Antibody Fv variants against a putative Se/S carrier protein-like domain

This site asks a binder to handle mixed chemistry: positively charged arginines and lysines lie alongside nonpolar and aromatic side chains and backbone groups able to form hydrogen bonds. The target is a putative Se/S carrier protein-like domain-containing protein from Eubacteriales, possibly just one domain of it. All structures and binding effects here are computed predictions, and none has been measured.

Target sequence: MERKYMKDNYYIAVFQSRNHSVQLYQYLSRQKYTQYELISTPCRIKAGCSYSIKFTDIKDYDLLKNIADKSNKNIYALYEVTRQNGKRVLNKLDI

Starting Fv: VH: EVQLVQSGAEVKKPGSSVKVSCKASGYTFTDYNMHWVRQAPGQGLEWIGEIDPEDGDTNYNQKFKDRATLTVDKSTSTAYMELSSLRSEDTAVYYCARWGDTDDDYAVFDIWGQGTLVTVSS VL: DIQMTQSPSSVSASVGDRVTITCKASQGVSSQLAWYQQKPGKSPKLLIYADGNRASGVPSRFSDSGSGTDFTLTISSLQPEDFATYFCQQNIILPITFGGGTKVEIK

This is the structural model for those sequences.
Amino acid sequence: MERKYMKDNYYIAVFQSRNHSVQLYQYLSRQKYTQYELISTPCRIKAGCSYSIKFTDIKDYDLLKNIADKSNKNIYALYEVTRQNGKRVLNKLDI
Amino acid sequence: EVQLVQSGAEVKKPGSSVKVSCKASGYTFTDYNMHWVRQAPGQGLEWIGEIDPEDGDTNYNQKFKDRATLTVDKSTSTAYMELSSLRSEDTAVYYCARWGDTDDDYAVFDIWGQGTLVTVSS
Amino acid sequence: DIQMTQSPSSVSASVGDRVTITCKASQGVSSQLAWYQQKPGKSPKLLIYADGNRASGVPSRFSDSGSGTDFTLTISSLQPEDFATYFCQQNIILPITFGGGTKVEIK
């Protein structure tokens, strides 16, 4: 009975190109990969606001990376997102 | 206080160009993309393009790609929109708007300039 | 481009009425849809974003519903300050596009 809330940690894959993230998301959606969500990239990460791909299980990163690499839509950075007092905390992960 | 203050109204002849300024204050100018949107009289909103003030990178609505130029001056925290080869159908109020993120994974136009009326008439 | 089709283009209503405004996207826009209010001579003002999140200071009588391509803004009990034009906007695919607007007028 411990956690009343669902696990809040998630991951975002950040792309150099806005078009890459949107195009990849559209492909993932058409292929019925429902574990991926398109979100706005936090503005403080890089080069203004763009779009990133969110997922909740780190094991889903490998599939995402493989598809991204095959289509030359390289992932620029990977972040783990946690919350402290309702605010997002962004932790960059090694990739 | 976060503000976007635009330059004053302009009256232009067909075939000329207009350059509208948008001065930002109260926030770190380079942290947020600046967008430009116009509204013809009695009409809806039309997106022109956006600029990243950190490196000057832009995206344009294809409709405007050959006529619109977005620039920034980081030293004065000012964004500019220039529209060339003006036609009467370019008569509109031109807005700058900041693209700001929220803490819940979304971004919005959170701050708008007051608008600049550009009138194109012969 | 994603076309945003908004209806009705105008509605005449009385204070206290329930008003609904619809917005249809030509393709799915996920949770990347926003609603703006605009009063004559003023800049647009954000009302609702991303699945019913109200912007700061927006009263609870404003809500939205829908998913995929079909979205509805509802004003549950119209107030005098709500007479304005309302726009939907998608922000997932460039170019960013807006609905044509719905003018809410006093009857």
């Amino acid at each position: 009975m411990e956690r009343k809330y669902m696990k809040d940690n998630y991951y975002i894959a950040v792309f150099q190109s806005r078009n890459h993230s949107v195009q990849l998301y559209q492909y993932l959606s058409r292929q019925k990969y429902t574990q991926y969500e398109l979100i706005s990239t936090p503005c403080r990460i890089k080069a203004g606001c763009s779009y990133s791909i969110k997922f909740t299980d780190i094991k889903d990163y490998d599939l995402l990376k493989n598809i991204a690499d095959k289509s030359n839509k390289n992932i620029y950075a990977l972040y783990e997102v946690t919350r402290q007092n309702g605010k997002r905390v962004l932790n960059k992960l090694d990739i | 206080e976060v503000q976007l203050v635009q330059s004053g109204a302009e009256v232009k002849k067909p075939g000329s160009s207009v350059k509208v300024s948008c001065k930002a204050s109260g926030y770190t100018f380079t942290d947020y993309n600046m967008h430009w949107v116009r509204q013809a009289p009695g009409q809806g909103l039309e997106w022109i393009g956006e600029i990243d003030p950190e490196d000057g990178d832009t995206n344009y609505n294809q409709k405007f790609k050959d006529r619109a130029t977005l620039t920034v001056d980081k030293s004065t925290s000012t964004a500019y929109m220039e529209l060339s080869s003006l036609r009467s159908e370019d008569t509109a109020v031109y807005y700058c708007a900041r693209w700001g993120d929220t803490d819940d994974d979304y971004a919005v136009f959170d701050i708008w300039g007051q608008g600049t009326l550009v009138t194109v008439s012969s | 481009d994603i076309q945003m089709t908004q209806s009705p283009s105008s509605v005449s209503a009385s204070v206290g009425d329930r008003v609904t405004i619809t917005c249809k996207a030509s393709q799915g826009v996920s949770s990347q849809l926003a609603w703006y209010q605009q009063k004559p001579g003023k800049s647009p003002k954000l009302l609702i974003y991303a699945d019913g999140n109200r912007a700061s200071g927006v009263p609870s009588r404003f809500s939205d519903s829908g998913s995929g391509t079909d979205f509805t803004l509802t004003i549950s009990s119209l107030q005098p300050e709500d007479f304005a034009t309302y726009f939907c906007q998608q922000n997932i695919i460039l170019p960013i596009t807006f609905g044509g607007g719905t003018k809410v007028e006093i009857k």

Binder residues carry H: or L: for the heavy or light chain, and target residues have no prefix. Numbering is sequential along each chain. Each mutant is made from and compared with the current lead, initially the starting Fv.

H:Asn33Tyr enlarges a CDR-H1 residue that rests against Gly48 in a target loop. The substitution reduces predicted affinity. The mutant cannot be placed reliably on the target, so contacts do not explain the loss.

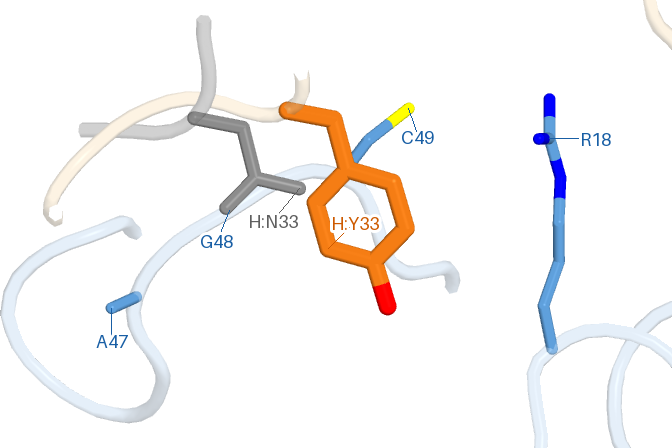
H:Asn33Tyr near Ala47, Gly48 and Cys49, with the old side chain gray, the new one orange and target residues blue. Only one of the repeated predictions is pictured each time, with dashes for its possible hydrogen bonds; a bond that most other predictions lack is treated as absent in the text.

L:Ile92Thr puts a smaller, polar side chain where CDR-L3 meets Leu38 on a target strand. On this prediction, it would make binding weaker. No dependable complex emerges, but loss of nonpolar contact is a plausible cause.

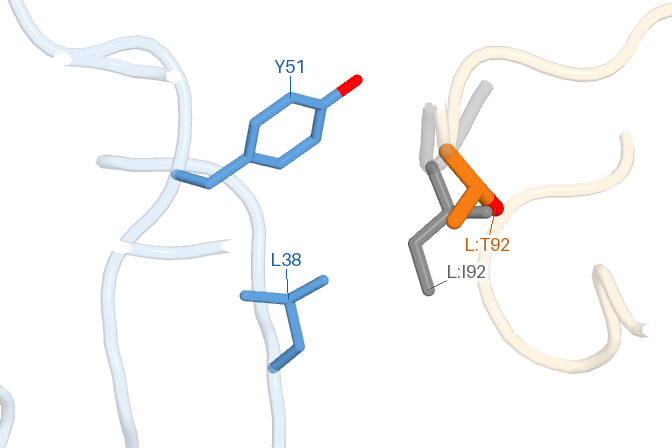
L:Ile92Thr with Leu38 and Tyr51.

L:Ile92Val shortens the same Leu38-contacting side chain while keeping it nonpolar. The variant shows far poorer predicted binding, and its placement is also uncertain. Both changes suggest that isoleucine's reach matters, though why valine fares worse than threonine is unclear.

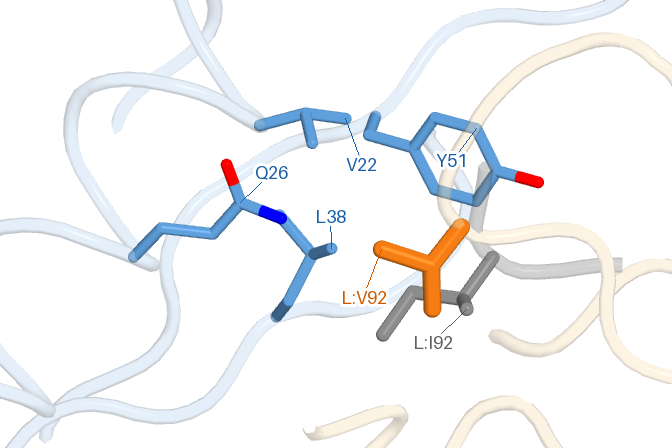
L:Ile92Val with Val22, Gln26, Leu38 and Tyr51.

H:Asp101Val replaces a CDR-H3 aspartate that lies against Pro42 and Cys43, hydrogen-bonds to the Cys43 backbone and forms a salt bridge with Arg88. Against the current lead, the mutant is computed to be far worse. Its binding mode is unresolved, but valine's side chain can make neither polar interaction, which probably accounts for the drop.

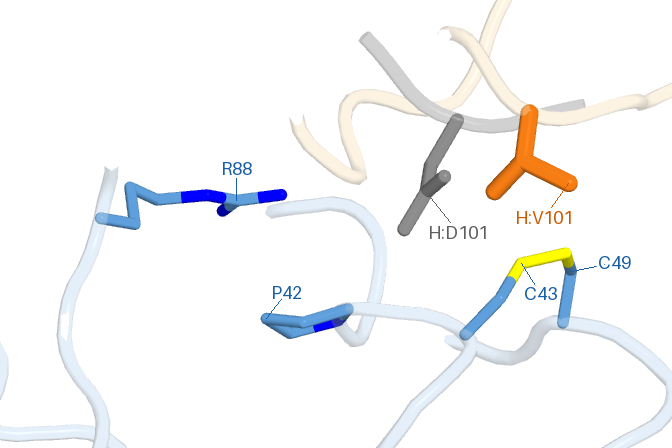
H:Asp101Val with Pro42, Cys43 and Arg88.

H:Asp105Gln alters a CDR-H3 residue that forms salt bridges with Lys54 and Arg88, hydrogen-bonds to Tyr10, sits against Tyr10 and Ile39, and pairs backbone to backbone with Ser40. What it does, basically, is sharply reduce predicted binding. There is no trustworthy structure, though a longer, neutral amide would likely be a poor partner for those positive charges.

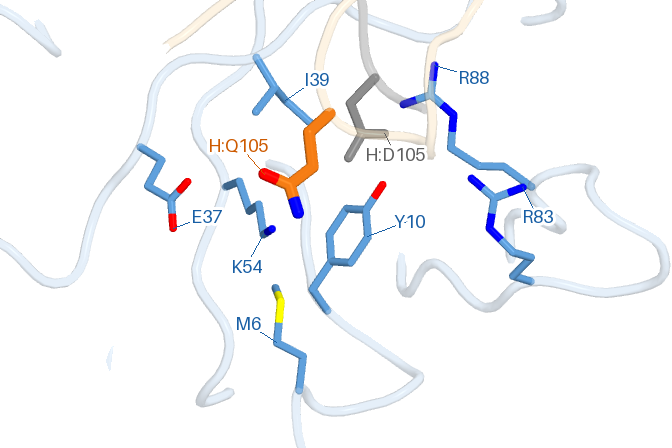
H:Asp105Gln with Tyr10, Ile39, Lys54 and Arg88.

L:Ser30Phe places an aromatic ring in CDR-L1, where serine only grazes Tyr25. The substitution enhances predicted affinity and becomes the current lead. Phenylalanine settles against Val22, Tyr25 and Gln26 on a helix and Leu38 on a strand. Covering this largely nonpolar patch apparently outweighs the loss of a backbone hydrogen bond from H:Thr102 to Arg88.

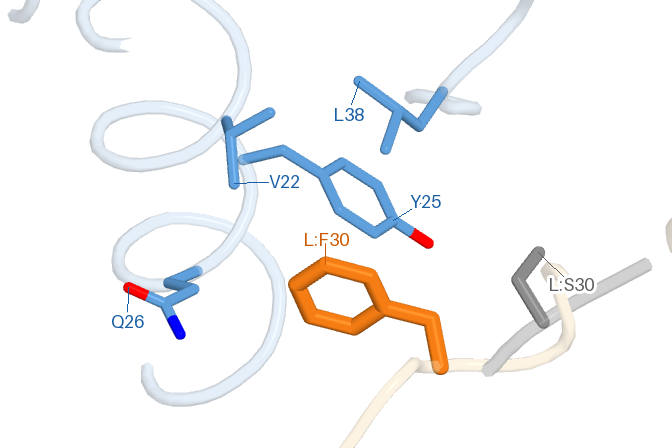
L:Ser30Phe with Val22, Tyr25, Gln26 and Leu38.

H:Asp105Glu keeps the charge but lengthens the side chain that engages Tyr10, Lys54 and Arg88. On this prediction, binding would be weaker. Glutamate retains the Ile39, Ser40 and Lys54 interactions but loses Tyr10 and the Arg88 salt bridge, suggesting that the carboxylate's position matters along with its charge.

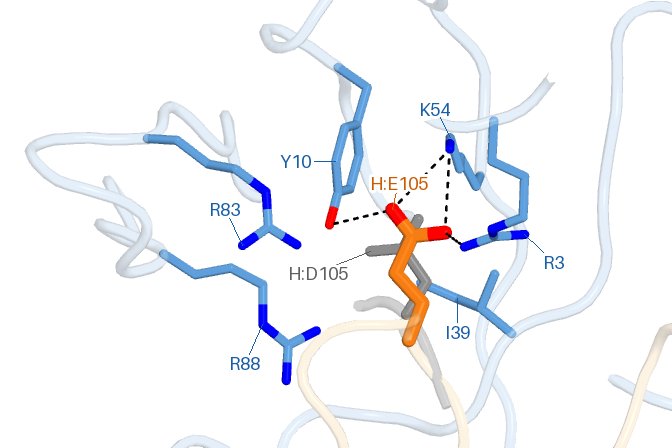
H:Asp105Glu with Tyr10, Ile39, Lys54 and Arg88.

H:Ala107Leu adds bulk to a CDR-H3 residue whose backbone hydrogen-bonds to Ser40. The variant shows much poorer computed binding. It has no well-defined complex, and one possible reason is that leucine lacks room so close to the target strand.

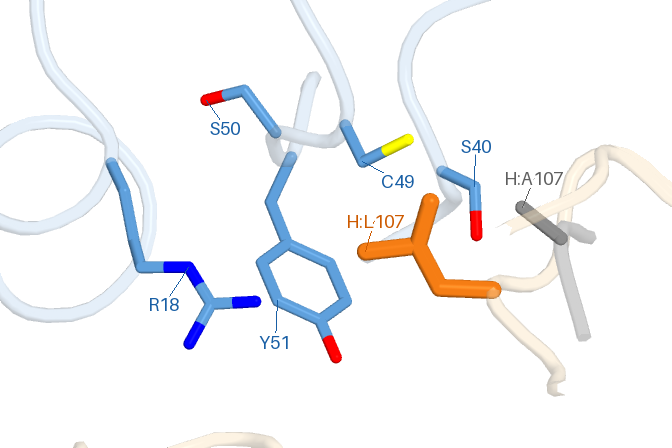
H:Ala107Leu laid onto the earlier design's pose, with Arg18, Ser40, Cys49 and Tyr51.

H:Asp104Trp puts a large ring where CDR-H3 only brushes Arg83 and Arg88. Relative to the current lead, the prediction is worse. Tryptophan lies against Arg83, Lys87 and Arg88, and its backbone hydrogen-bonds to Arg88, but the Fv shifts. H:Asp103 loses its backbone bond to Arg83 and H:Asp105 its packing against Tyr10, so the added contact seems to come at the neighbours' expense.

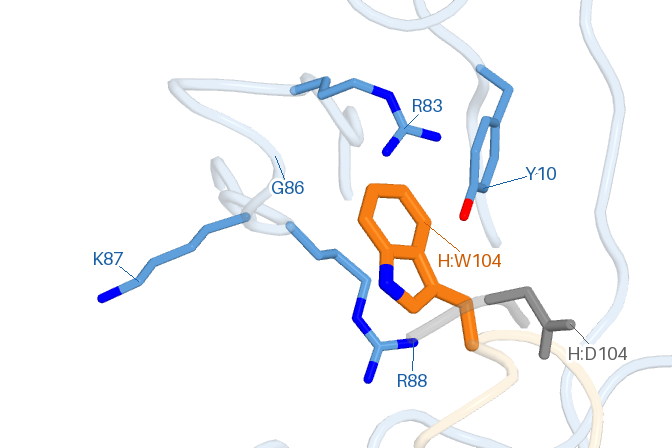
H:Asp104Trp with Tyr10, Arg83, Lys87 and Arg88.

H:Asn33Tyr is now made in the lead carrying L:Phe30, where the asparagine contacts Cys49. What it does here is boost predicted binding, and it is carried forward. Tyrosine rests on Lys46 and Gly48, while Lys46 gains a hydrogen bond to the H:Thr30 backbone and a salt bridge with H:Asp52. The L:Asn91 backbone bond to Tyr51 is lost. Since the same change hurts the starting Fv, its value depends on context: perhaps L:Phe30 steadies the complex enough for tyrosine to engage the loop.

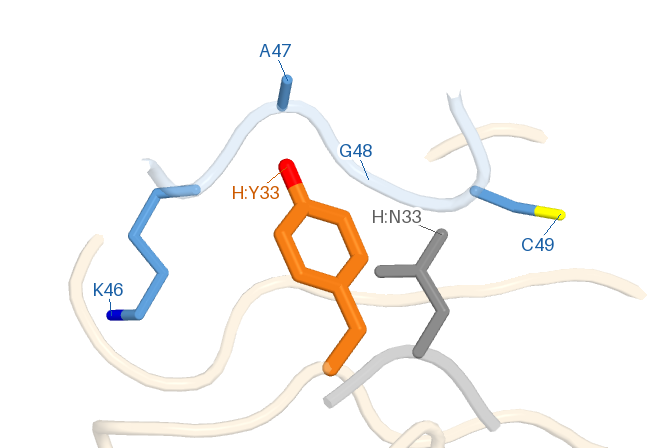
H:Asn33Tyr with Lys46, Ala47, Gly48 and Cys49.

H:Asp103Gln removes the charge from a CDR-H3 residue whose backbone hydrogen-bonds to Arg83. The substitution is about neutral for predicted affinity and is not kept. Glutamine preserves the bond, presumably because it does not depend on the side chain.

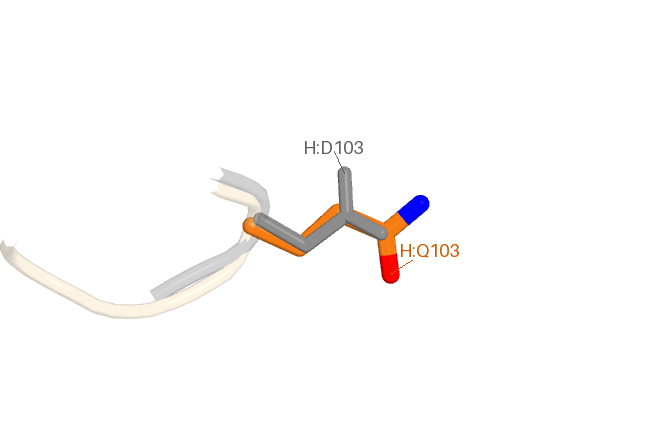
H:Asp103Gln, with no target residue close enough to be drawn.

H:Tyr32Asn exchanges a CDR-H1 ring that leans on Cys43 for a small amide. On this prediction, it would make binding stronger, and it joins the current lead. Asparagine only skims Cys43 and Lys46, so the contacts do not explain the gain.

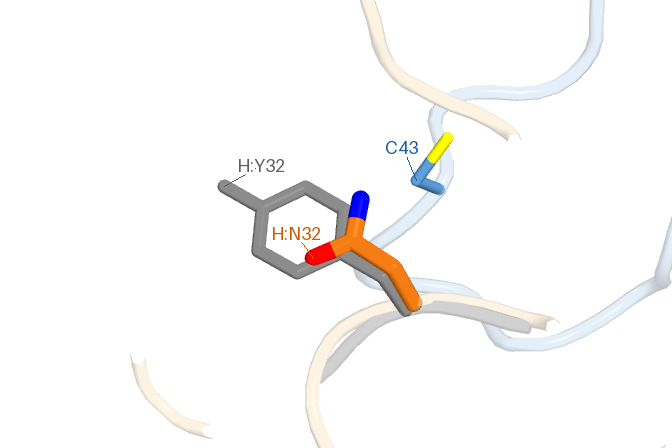
H:Tyr32Asn with Cys43.

H:Tyr106Leu replaces a CDR-H3 ring in marginal contact with Leu38, Ile39 and Ser40. The variant shows poorer predicted binding. Leucine keeps only a faint contact with Ser40, and L:Gln32 loses its hydrogen bond to the Leu38 backbone. The tyrosine may therefore help hold nearby binder residues in place.

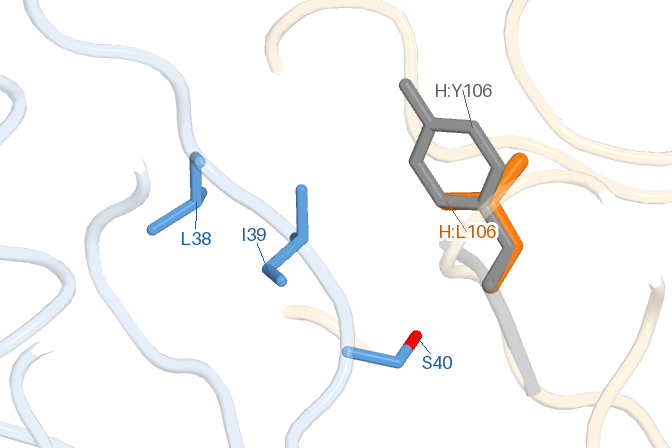
H:Tyr106Leu with Leu38, Ile39 and Ser40.

H:Asp105Tyr swaps the carboxylate held by Tyr10, Lys54 and Arg88 for a phenol. Compared with the current lead, it is modelled as worse. Tyrosine keeps the Ser40 backbone pairing and meets Pro42, Arg88 and Leu90, but gives up the salt bridges and the Tyr10 bond. Elsewhere, H:Asp103 gains a salt bridge with Arg83 and a backbone bond to Arg88, and H:Tyr106 closes on Ile39, while H:Asp101 loses its Arg88 salt bridge and H:Glu50 its bond to the Cys49 backbone. The new contacts apparently cannot replace the original polar network.

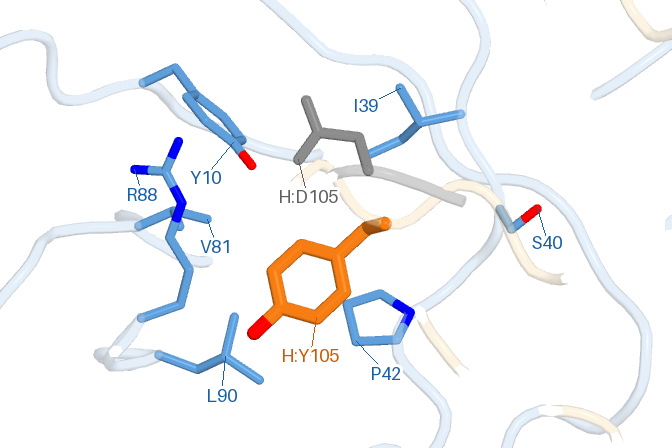
H:Asp105Tyr with Tyr10, Ser40, Pro42, Arg88 and Leu90.

H:Gly100Phe adds a large side chain where CDR-H3 scarcely reaches Cys43. Its basic effect is to reduce predicted binding greatly. Phenylalanine makes the same slight contact, which leaves the loss unexplained, although the loop may need glycine's small size or backbone freedom.

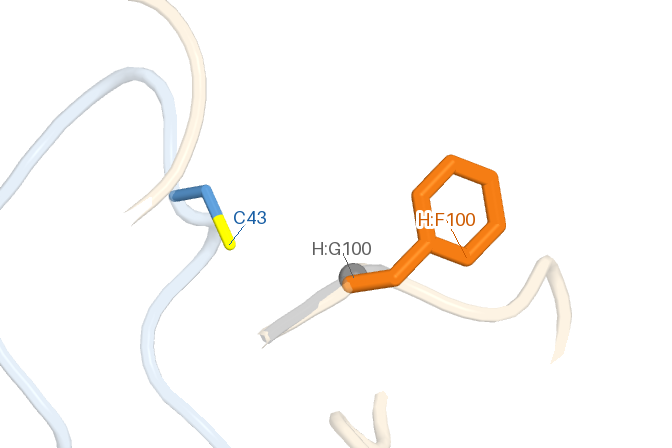
H:Gly100Phe with Cys43.

H:Asp101Phe puts a ring in place of the aspartate that engages Cys43 and Arg88. The substitution strongly reduces predicted affinity, and no reliable complex results. As with valine, the likely cost is the carboxylate's hydrogen bond and salt bridge.

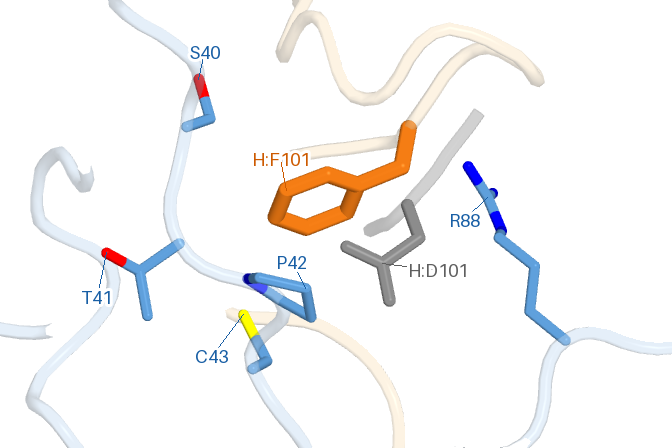
H:Asp101Phe with Pro42, Cys43 and Arg88.

The best design of the series is H:Tyr32Asn/H:Asn33Tyr/L:Ser30Phe. It is predicted to bind far better than the starting Fv, and its interface is modelled with confidence.

Final Fv: VH: EVQLVQSGAEVKKPGSSVKVSCKASGYTFTDNYMHWVRQAPGQGLEWIGEIDPEDGDTNYNQKFKDRATLTVDKSTSTAYMELSSLRSEDTAVYYCARWGDTDDDYAVFDIWGQGTLVTVSS VL: DIQMTQSPSSVSASVGDRVTITCKASQGVFSQLAWYQQKPGKSPKLLIYADGNRASGVPSRFSDSGSGTDFTLTISSLQPEDFATYFCQQNIILPITFGGGTKVEIK

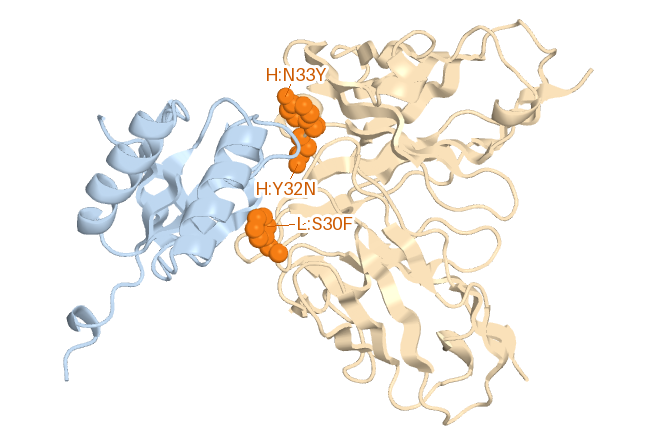
The whole final complex, with the target pale blue, the binder pale orange and side chains that differ from the start as orange spheres.

The predictions favor a binder with precisely placed acids in CDR-H3: aspartate at H:101 for the Cys43 backbone and Arg88, and aspartate at H:105 for Tyr10, Lys54 and Arg88, supported by backbone bonds from H:105 and H:107 to Ser40. On the nonpolar patch around Val22 and Leu38, they favor phenylalanine at L:30 and isoleucine at L:92. With L:Phe30 present, tyrosine at H:33 suits the loop at Lys46 and Gly48, and asparagine is then preferred to tyrosine at H:32. H:103, which makes its contact through the backbone, tolerates glutamine. The predictions disfavor neutralizing either key aspartate, lengthening H:105, shortening L:92, trading the H:106 ring for leucine, and adding bulk at H:100, H:104 or H:107.